Tuning an antibody Fv against a DUF2795 domain-containing protein from Actinomycetes

Target sequence: MIASWTSVQPFPHVRVELSIVTVTRIEIADAVEDAFDAPPASKEDLLAWATANSARVEVLETLGRLPDTSFRSLRELWAHLSGVPVGD

Starting heavy and light chains, each numbered sequentially: VH: QVQLKESGPGLVAPSQSLSITCTVSGFSLTKYDVHWVRQPPGKGLEWLGMMRSSGGESYNSALKSRLSISKDNSKSQVFLKMNSLQTDDTAMYYCASLRRELTLSFPYWGQGTSVTVSS VL: DIVMTQSPSSLAMSVGQKVTMNCKSSQSLLYSDDDYIEDAWYQQKPGQSPKLLIYFASIPYSGVPDRFIGSGSGTDFTLTISSVEAEDLADYFCQQSSFDSTTFGGGTKVEIK

Structure prediction before any mutation:
């Protein structure tokens, strides 16, 4: 019986260090505010706008925390994104 | 770096008009709202009104007949005018700013300018 | 217009004591149409401009020490300083804001014995 061996095993001590800048409400607004030109905007609409605006993955992950519902305005997001700072 | 600085006349005679300029830097007046707040000596904060990034104004209803707020986006300046001053208009006058729809609180304040209304 | 009632008007505390101050609004912090009301807290040290401490009732602003704790909902809001320090000598103001207007509480003066 030939023992199965995997040639793919991640190095346990090597982790890609991402350069993480904290996501801010200003950054989110810049990525998605145009979705509210024709309200309401669904979570899917917001993700589509952020992708079209080339938002970084951390912004997309943050938007991913929103419930699958529709929002009438940008300000409705913040109750669901507690801990996201306003930014400078 | 966000900064706001008020510039006003210091001393104004009763029944005259007050004009104060808020000069801002580090942000665009097309993206940020600017509010005016005053504080009489030893007393609390009183909101006077605001200039929206979009160009609309709102005023404290009790003072609305005496107030006018305007701005010049290209000069990064917001202007407060108050008519018919009396001695109880003596106060420190502040401008403060926020980016609309992100918060309704004021993270950025000027240092204030003192206005004394006296004969 | 929203009326904010803040209490107490003043208090004096020793270093290390817990400080509690309260704000009550005449209108509930409720989502209704596009009316959104936000509660915030400011610190004003003698001779200085106000400084934002807490926004959205409970979220500390950047650089605010952990001892400042905002809480509450609806009409009743509280700022707590869990262990007061000498540098906390200041006036404290609550604020409720809508898109059309802002109202401040009357203030709480905190003195350190």
């Amino acid at each position: 019986m030939i023992a199965s061996w995997t040639s793919v095993q991640p190095f346990p001590h090597v982790r890609v260090e991402l350069s993480i800048v904290t996501v801010t409400r200003i950054e989110i607004a810049d990525a998605v505010e145009d979705a509210f030109d024709a309200p309401p905007a669904s979570k899917e609409d917001l993700l589509a706008w952020a992708t079209a605006n080339s938002a970084r993955v951390e912004v997309l992950e943050t938007l991913g925390r929103l419930p699958d519902t529709s929002f009438r305005s940008l300000r409705e997001l913040w109750a669901h994104l507690s801990g996201v700072p306003v930014g400078d | 770096q966000v900064q706001l600085k008020e510039s006003g006349p210091g001393l104004v005679a009763p029944s005259q008009s007050l004009s104060i300029t808020c000069t801002v830097s580090g942000f665009s007046l097309t993206k940020y709202d600017v509010h005016w707040v005053r504080q009489p000596p030893g007393k609390g904060l009183e909101w006077l009104g605001m200039m929206r990034s979009s160009g609309g104004e709102s005023y404290n209803s009790a003072l609305k007949s005496r107030l006018s707020i305007s701005k010049d986006n290209s000069k990064s300046q917001v202007f407060l005018k108050m008519n018919s001053l009396q001695t109880d208009d003596t106060a420190m006058y502040y401008c403060a700013s926020l980016r609309r729809e992100l918060t309704l609180s004021f993270p950025y304040w000027g240092q204030g300018t003192s206005v004394t209304v006296s004969s | 217009d929203i009326v904010m009632t803040q209490s107490p008007s003043s208090l004096a505390m020793s270093v290390g004591q817990k400080v509690t101050m309260n704000c009550k609004s005449s209108q509930s912090l409720l989502y209704s149409d596009d009316d959104y009301i936000e509660d915030a807290w400011y610190q004003q040290k003698p001779g200085q401009s106000p400084k934002l401490l807490i926004y959205f009732a409970s979220i500390p602003y950047s650089g605010v020490p952990d001892r400042f704790i905002g809480s509450g909902s609806g009409t009743d809001f509280t700022l707590t300083i869990s262990s007061v320090e000498a540098e906390d000598l200041a006036d404290y103001f609550c604020q409720q804001s809508s898109f059309d207007s802002t109202t401040f509480g009357g203030g709480t003066k905190v003195e350190i014995k």

All structures and outcomes here come from computation, and none has been checked by experiment.

Problem. Light Phe56 rests against target Arg25, and light Phe99 against target Arg75. What do light F56Y and F99E do together?

Solution. Predicted affinity falls, and the mutant has no reliable pose. Glutamate might seem a natural partner for arginine, but losing the ring's packing may cost more than the charge repays. The start remains the working design.

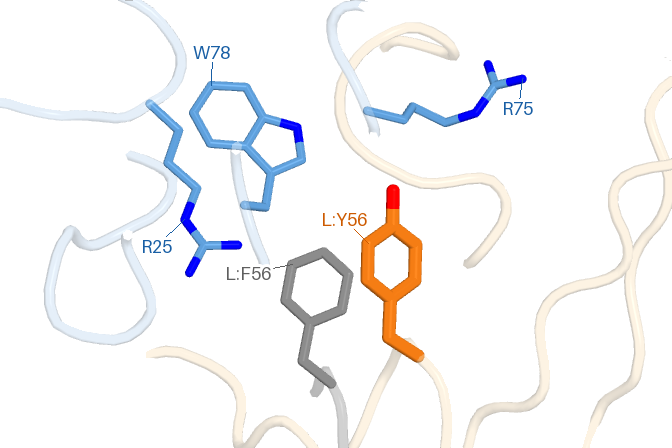
Light F56Y near target Arg25, Arg75 and Trp78, with the old side chain gray, the new one orange and the target blue. Throughout, dashed lines are the polar contacts of just the one model drawn; the text follows the consensus of the predictions, so the two can differ.

Problem. Heavy Leu102 packs among target Arg25, Ile26, Ala29 and Trp78. Light Tyr55 lies against target Val86 and hydrogen-bonds to its backbone, light Phe99 meets target Arg75, and light Asp35 has no steady partner. How does heavy L102W fare with light D35L, Y55S and F99Y?

Solution. The model cannot settle on a complex, and predicted affinity falls. Tryptophan may crowd the leucine's site, while serine is probably too short to replace Tyr55.

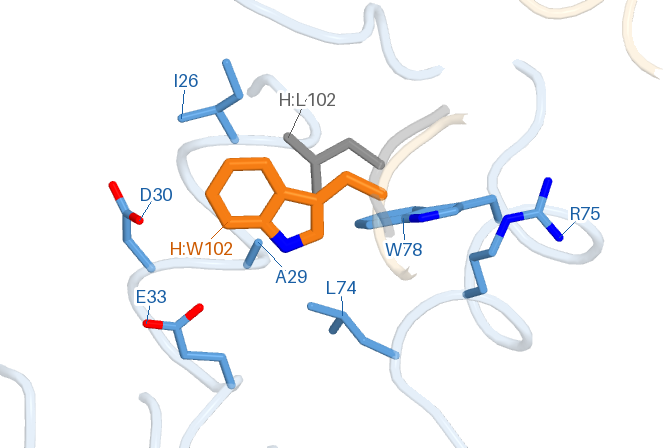
Heavy L102W among target Ile26, Ala29, Leu74 and Trp78.

Problem. Heavy Arg100 makes no lasting contact with the target. Does R100S matter?

Solution. Predicted affinity rises, and this becomes the working design. Ser100 also has no steady partner, and heavy Glu101 stops packing on target Leu74, so contacts do not explain the gain. A smaller, neutral residue may help the loop settle.

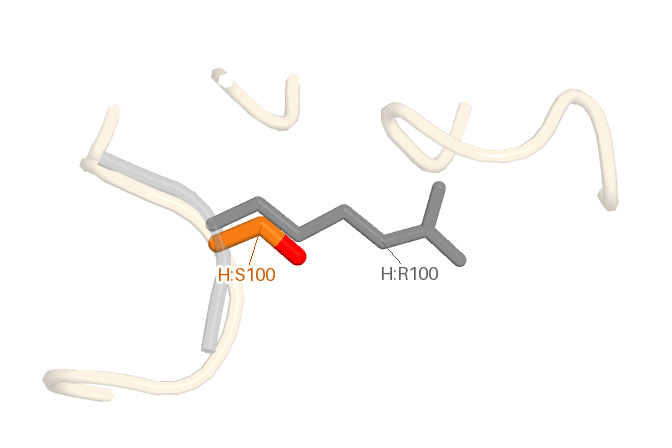
Heavy R100S, with no target residue close enough to draw.

Problem. Heavy Arg99 forms salt bridges with target Asp30 and Glu33. Heavy Thr103 and light Tyr55 touch target Val86, and light Phe99 touches target Arg75. What follows from heavy R99V and T103Y with light Y55R and F99W?

Solution. Predicted affinity falls sharply, leaving no dependable pose. Valine cannot pair with the acidic residues, a plausible cause, though any of the edits could contribute.

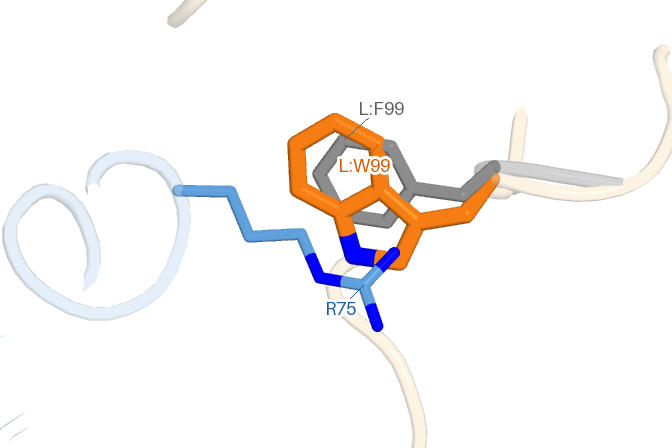
Light F99W beside target Arg75, laid onto the earlier design's pose.

Problem. Heavy Lys31 pairs with target Glu33, and heavy Leu102 now adds a backbone hydrogen bond to target Arg25 to its packing. Light Tyr31 rests on target Ala79, and light Ile59 grazes target Ser82. What about heavy K31R and L102Y with light Y31L and I59V?

Solution. There is a large fall in predicted affinity and no trustworthy complex. K31R keeps the charge and I59V is mild, so suspicion goes to the bulk added at heavy 102 or the ring lost at light 31.

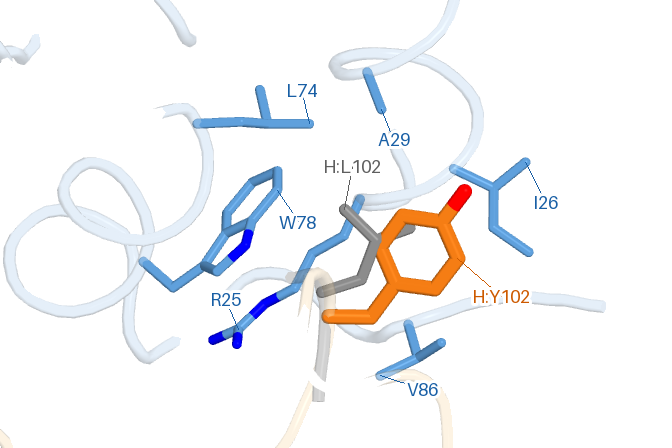
Heavy L102Y among target Arg25, Ile26, Ala29 and Trp78.

Problem. Heavy Leu102 occupies its largely nonpolar site, while heavy Tyr108 just brushes target Asp88. How do heavy L102Q and Y108W compare?

Solution. Predicted affinity falls steeply, and the pose becomes uncertain. Glutamine is near leucine in size, but its amide is probably ill suited to target Ile26, Ala29 and Trp78. The tryptophan's share is unknown.

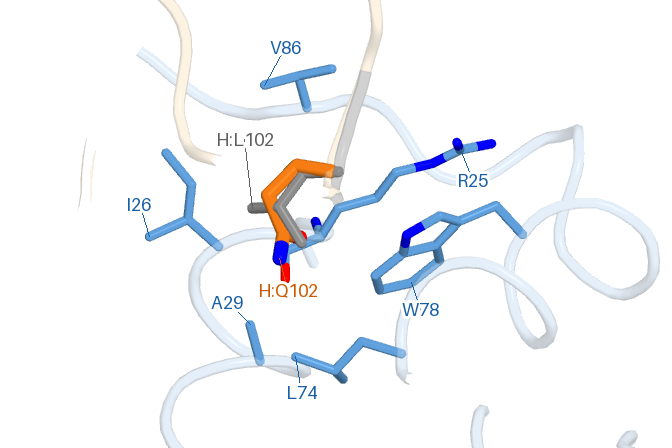
Heavy L102Q facing target Ile26, Ala29 and Trp78.

Problem. In the working design, light Asp34 makes a salt bridge with target Arg72, and light Phe99 packs against target Arg75. What happens with light D34S and F99L?

Solution. Predicted affinity rises, and both edits are kept. Ser34 gives up the salt bridge, Leu99 still meets target Arg75, and heavy Glu101 regains its packing on target Leu74. Apparently the bridge is dispensable, and an aliphatic side chain can cover the arginine's stem.

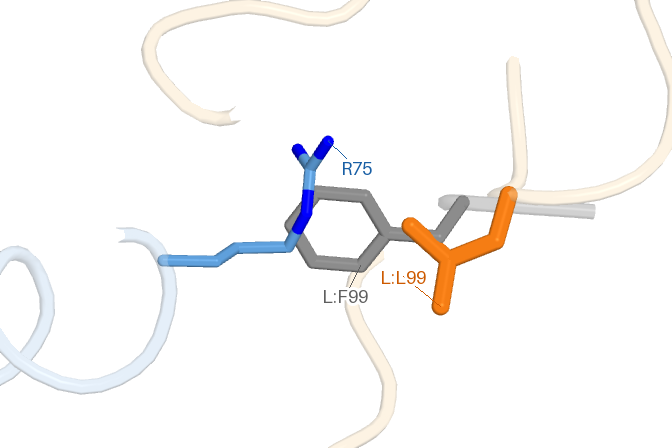
Light F99L beside target Arg75.

Problem. Heavy Thr103 leans on target Val86, and light Ser62 hydrogen-bonds to target Asp88. What is the effect of heavy T103D with light S62N?

Solution. Predicted affinity falls. Asp103 still touches the valine, and Asn62 keeps the hydrogen bond while adding packing on Asp88. The likely cost is a charge placed against a nonpolar side chain, where it is poorly hydrated.

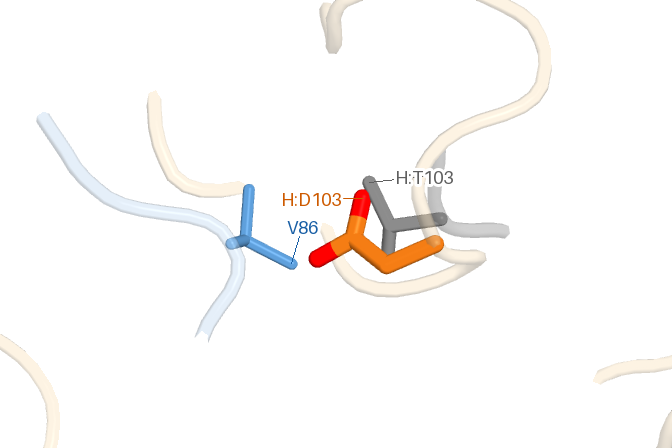
Heavy T103D beside target Val86.

Problem. Heavy Leu102 nestles against target Arg25, Ile26, Ala29 and Trp78, and heavy Leu104 skims target Arg75. How does the design respond to heavy L102F and L104I?

Solution. Predicted affinity falls a long way, with no convincing pose. Both edits stay hydrophobic, which points to shape: the ring may not fit, or isoleucine's branching may strain the loop.

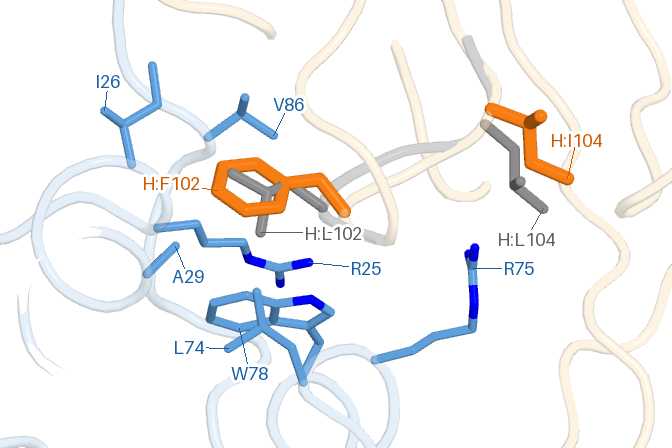
Heavy L102F and L104I near target Ile26, Ala29, Arg75 and Trp78.

Problem. Neither heavy Ser100 nor light Ser34 has a steady target partner. What if heavy S100R and light S34D restore the original residues?

Solution. A large fall in predicted affinity follows, and no pose is well supported. This mutant is simply the start plus light F99L, so that leucine alone is not enough. At least one serine seems to matter, perhaps through loop shape.

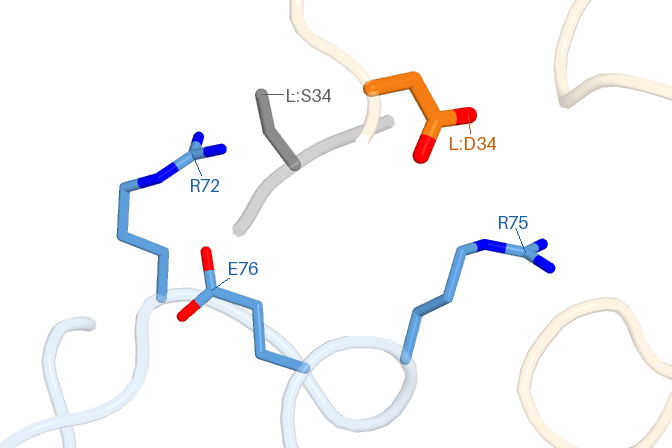
Light S34D near target Arg72, Arg75 and Glu76, laid onto the earlier design's pose.

Problem. Heavy Arg99 bridges to target Asp30 and Glu33, and light Ile59 only just reaches target Ser82. Where do heavy R99I and light I59S lead?

Solution. Predicted affinity falls heavily, and the complex is no longer well defined. Since Ile59 contributes little contact, removing the positive charge from the target's acidic patch is the likelier cause.

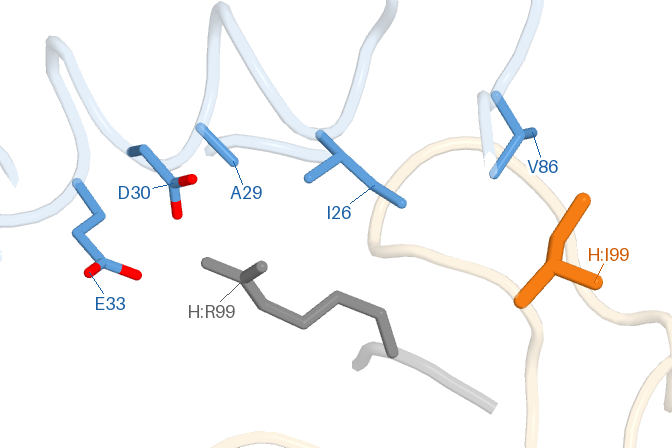
Heavy R99I near target Asp30 and Glu33, laid onto the earlier design's pose.

Problem. Heavy Glu101 packs on target Leu74 and Arg75 and hydrogen-bonds to their backbone, while its own backbone bonds to target Trp78. Light Asp39 has no regular contact. What comes of heavy E101R and light D39L?

Solution. Predicted affinity falls, and the binder sits differently. Arg101 keeps the Trp78 bond, packs on target Ala29 and Leu74, and forms salt bridges with target Asp30 and Glu33; Leu39 finds no partner. The arginine may pull the loop toward a patch that heavy Arg99 already serves.

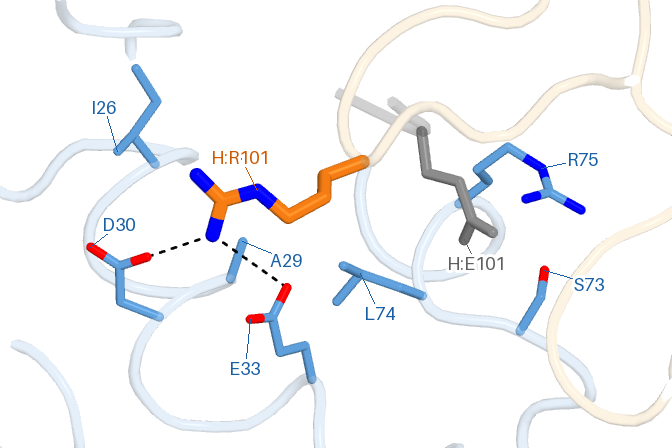
Heavy E101R near target Asp30, Glu33, Leu74 and Arg75.

Problem. Heavy Arg99 pairs with the acidic patch, light Tyr36 and Leu99 pack on target Arg75, and light Ser34 is free. How does heavy R99K perform with light S34D, Y36F and L99R?

Solution. No credible pose emerges, and predicted affinity falls markedly. Lysine lacks arginine's broad, forked tip, and the new light Arg99 may repel target Arg75. The causes cannot be separated.

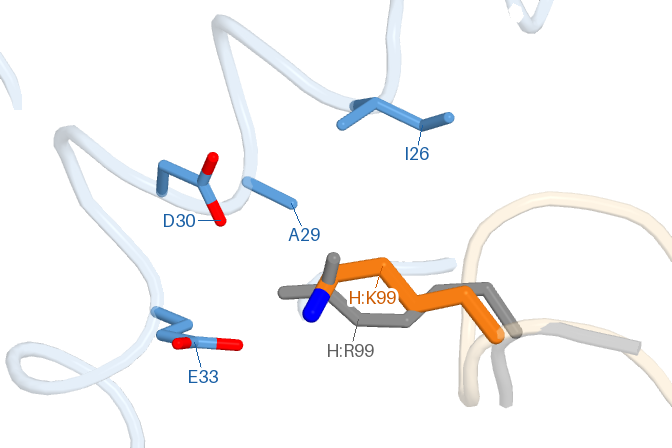
Heavy R99K near target Asp30 and Glu33.

Problem. Heavy Arg99 holds target Asp30 and Glu33, while heavy Glu101 engages target Leu74, Arg75 and Trp78. What do heavy R99Y and E101W bring?

Solution. Predicted affinity falls far, without a reliable pose. The edits remove the salt bridges and probably crowd the loop with large rings.

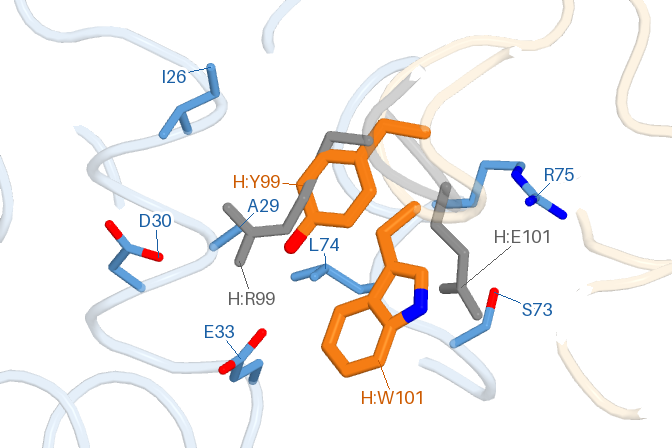
Heavy R99Y and E101W near target Asp30, Glu33, Leu74 and Arg75.

Problem. Light Ile59 grazes target Ser82, and light Tyr61 brushes target Gly87 and Asp88. What changes with light I59K and Y61R?

Solution. Predicted affinity rises, giving a new working design. Lys59 hydrogen-bonds to the backbone of target Ser82, despite lying near the like-charged target Arg25, and light Phe56 gains packing on target Val86. Arg61 has no steady contact, though added positive charge may suit the target's acidic end.

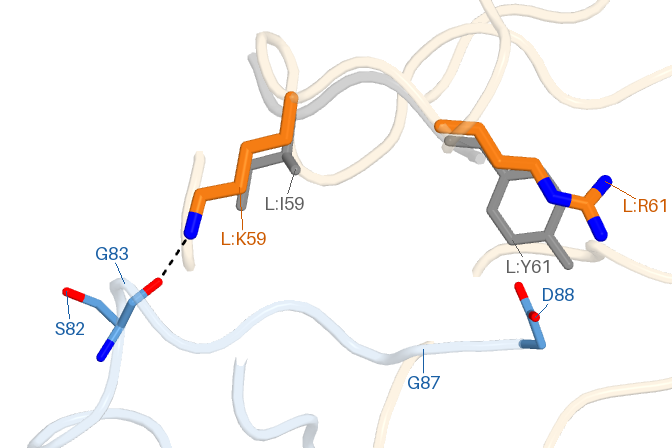
Light I59K and Y61R near target Ser82, Gly83, Gly87 and Asp88.

Problem. Light Phe56 now packs on target Arg25 and Val86, and heavy Leu104 skims target Arg75. What results from heavy L104Q and light F56L?

Solution. Predicted affinity falls. Gln104 packs on Arg75, but light Tyr36 loses that contact, and Leu56 scarcely reaches the ring's former partners. Heavy Leu102 trades target Ala29 for Val86 and gains a backbone bond to Arg25. The smaller residue at light 56 probably leaves a gap.

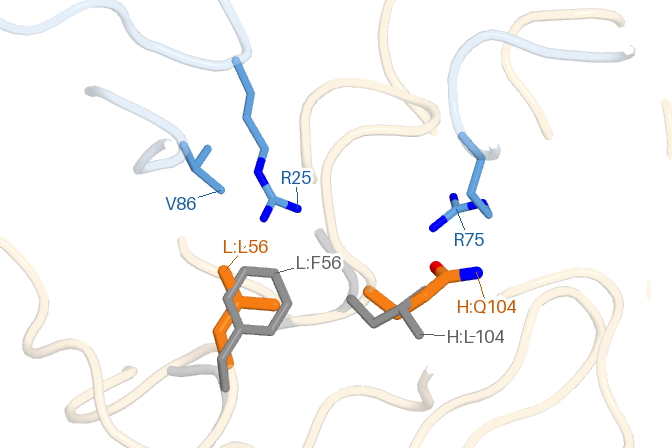
Light F56L and heavy L104Q near target Arg25, Arg75 and Val86.

Problem. Heavy Leu102 touches target Arg25, Ile26, Ala29, Leu74 and Trp78, and light Tyr55 covers target Val86. How do heavy L102G and light Y55T fare?

Solution. The fall in predicted affinity is large, and the model finds no convincing arrangement. Both edits strip away nonpolar surface, presumably leaving these sites unfilled.

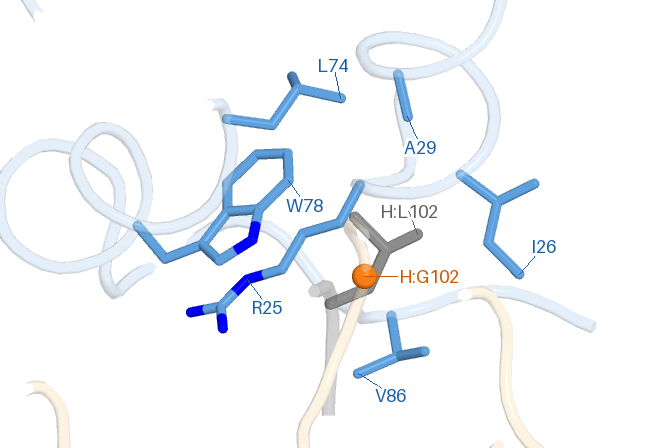
Heavy L102G among target Arg25, Ile26, Ala29, Leu74 and Trp78.

Problem. Heavy Glu101 engages target Leu74, Arg75 and Trp78, while heavy Pro107 has no steady partner. Light Asp33 grazes target Ser82. Light Asp35 pairs with target Arg25, packs on Trp78 and bonds through its backbone to Arg75. What about heavy E101G and P107F with light D33E and D35G?

Solution. Predicted affinity rises, and all the edits are kept. Gly101 and Gly35 retain their backbone bonds to target Trp78 and Arg75, respectively. The longer Glu33 takes over the salt bridge with target Arg25, adding hydrogen bonds to it and to target Gly83's backbone. Phe107 packs on target Val86. Light Lys59 trades its Ser82 bond for packing on target Pro85, and light Arg61 pairs with target Asp88. These gains plausibly outweigh the lost side chains, but no single edit can be credited.

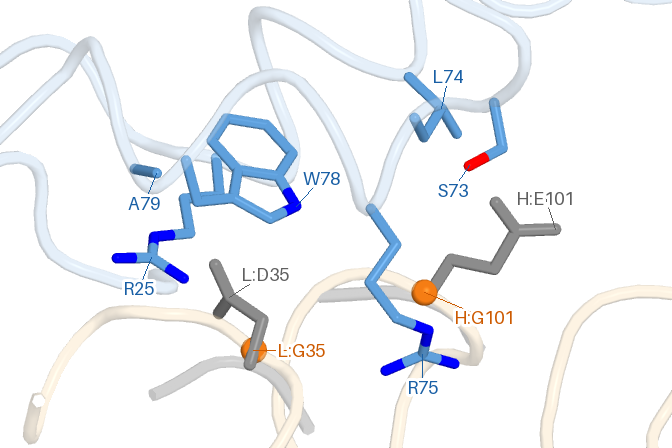
Heavy E101G and light D35G near target Arg25, Leu74, Arg75 and Trp78.

This last mutant is the best overall, with a confidently modelled interface and predicted affinity far above the start: VH: QVQLKESGPGLVAPSQSLSITCTVSGFSLTKYDVHWVRQPPGKGLEWLGMMRSSGGESYNSALKSRLSISKDNSKSQVFLKMNSLQTDDTAMYYCASLRSGLTLSFFYWGQGTSVTVSS VL: DIVMTQSPSSLAMSVGQKVTMNCKSSQSLLYSESGYIEDAWYQQKPGQSPKLLIYFASKPRSGVPDRFIGSGSGTDFTLTISSVEAEDLADYFCQQSSLDSTTFGGGTKVEIK

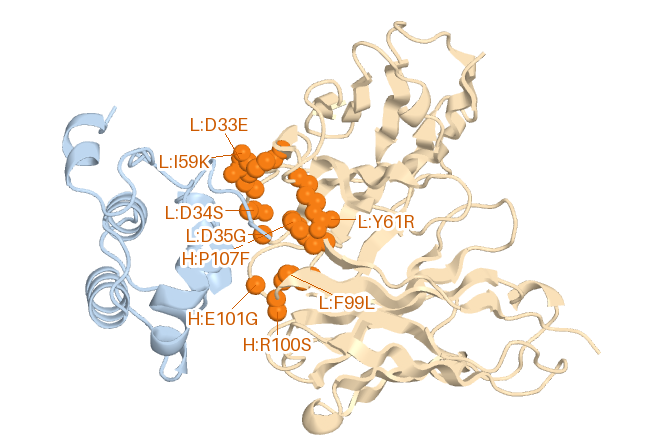
The final complex, with the target pale blue, the binder pale orange and side chains that differ from the start as orange spheres.

The predictions favor leucine at heavy 102, against target Arg25, Ile26, Ala29 and Trp78, and arginine at heavy 99, facing target Asp30 and Glu33 with help from heavy Lys31. Every mutant replacing that leucine or arginine fares worse, though always alongside other edits. Target Val86 suits uncharged packing from heavy Thr103 and Phe107 and light Tyr55 and Phe56, while target Arg75 suits light Tyr36 and Leu99.

They also favor glutamate at light 33 for target Arg25, basic residues at light 59 and 61 along the target's tail, and serines at heavy 100 and light 34. Glycine can serve at heavy 101 and light 35, where backbone bonds persist. They argue against bulky residues at heavy 101, rings or polar groups at heavy 102, shrinking light 55 or 56, and charges at heavy 103 or light 99.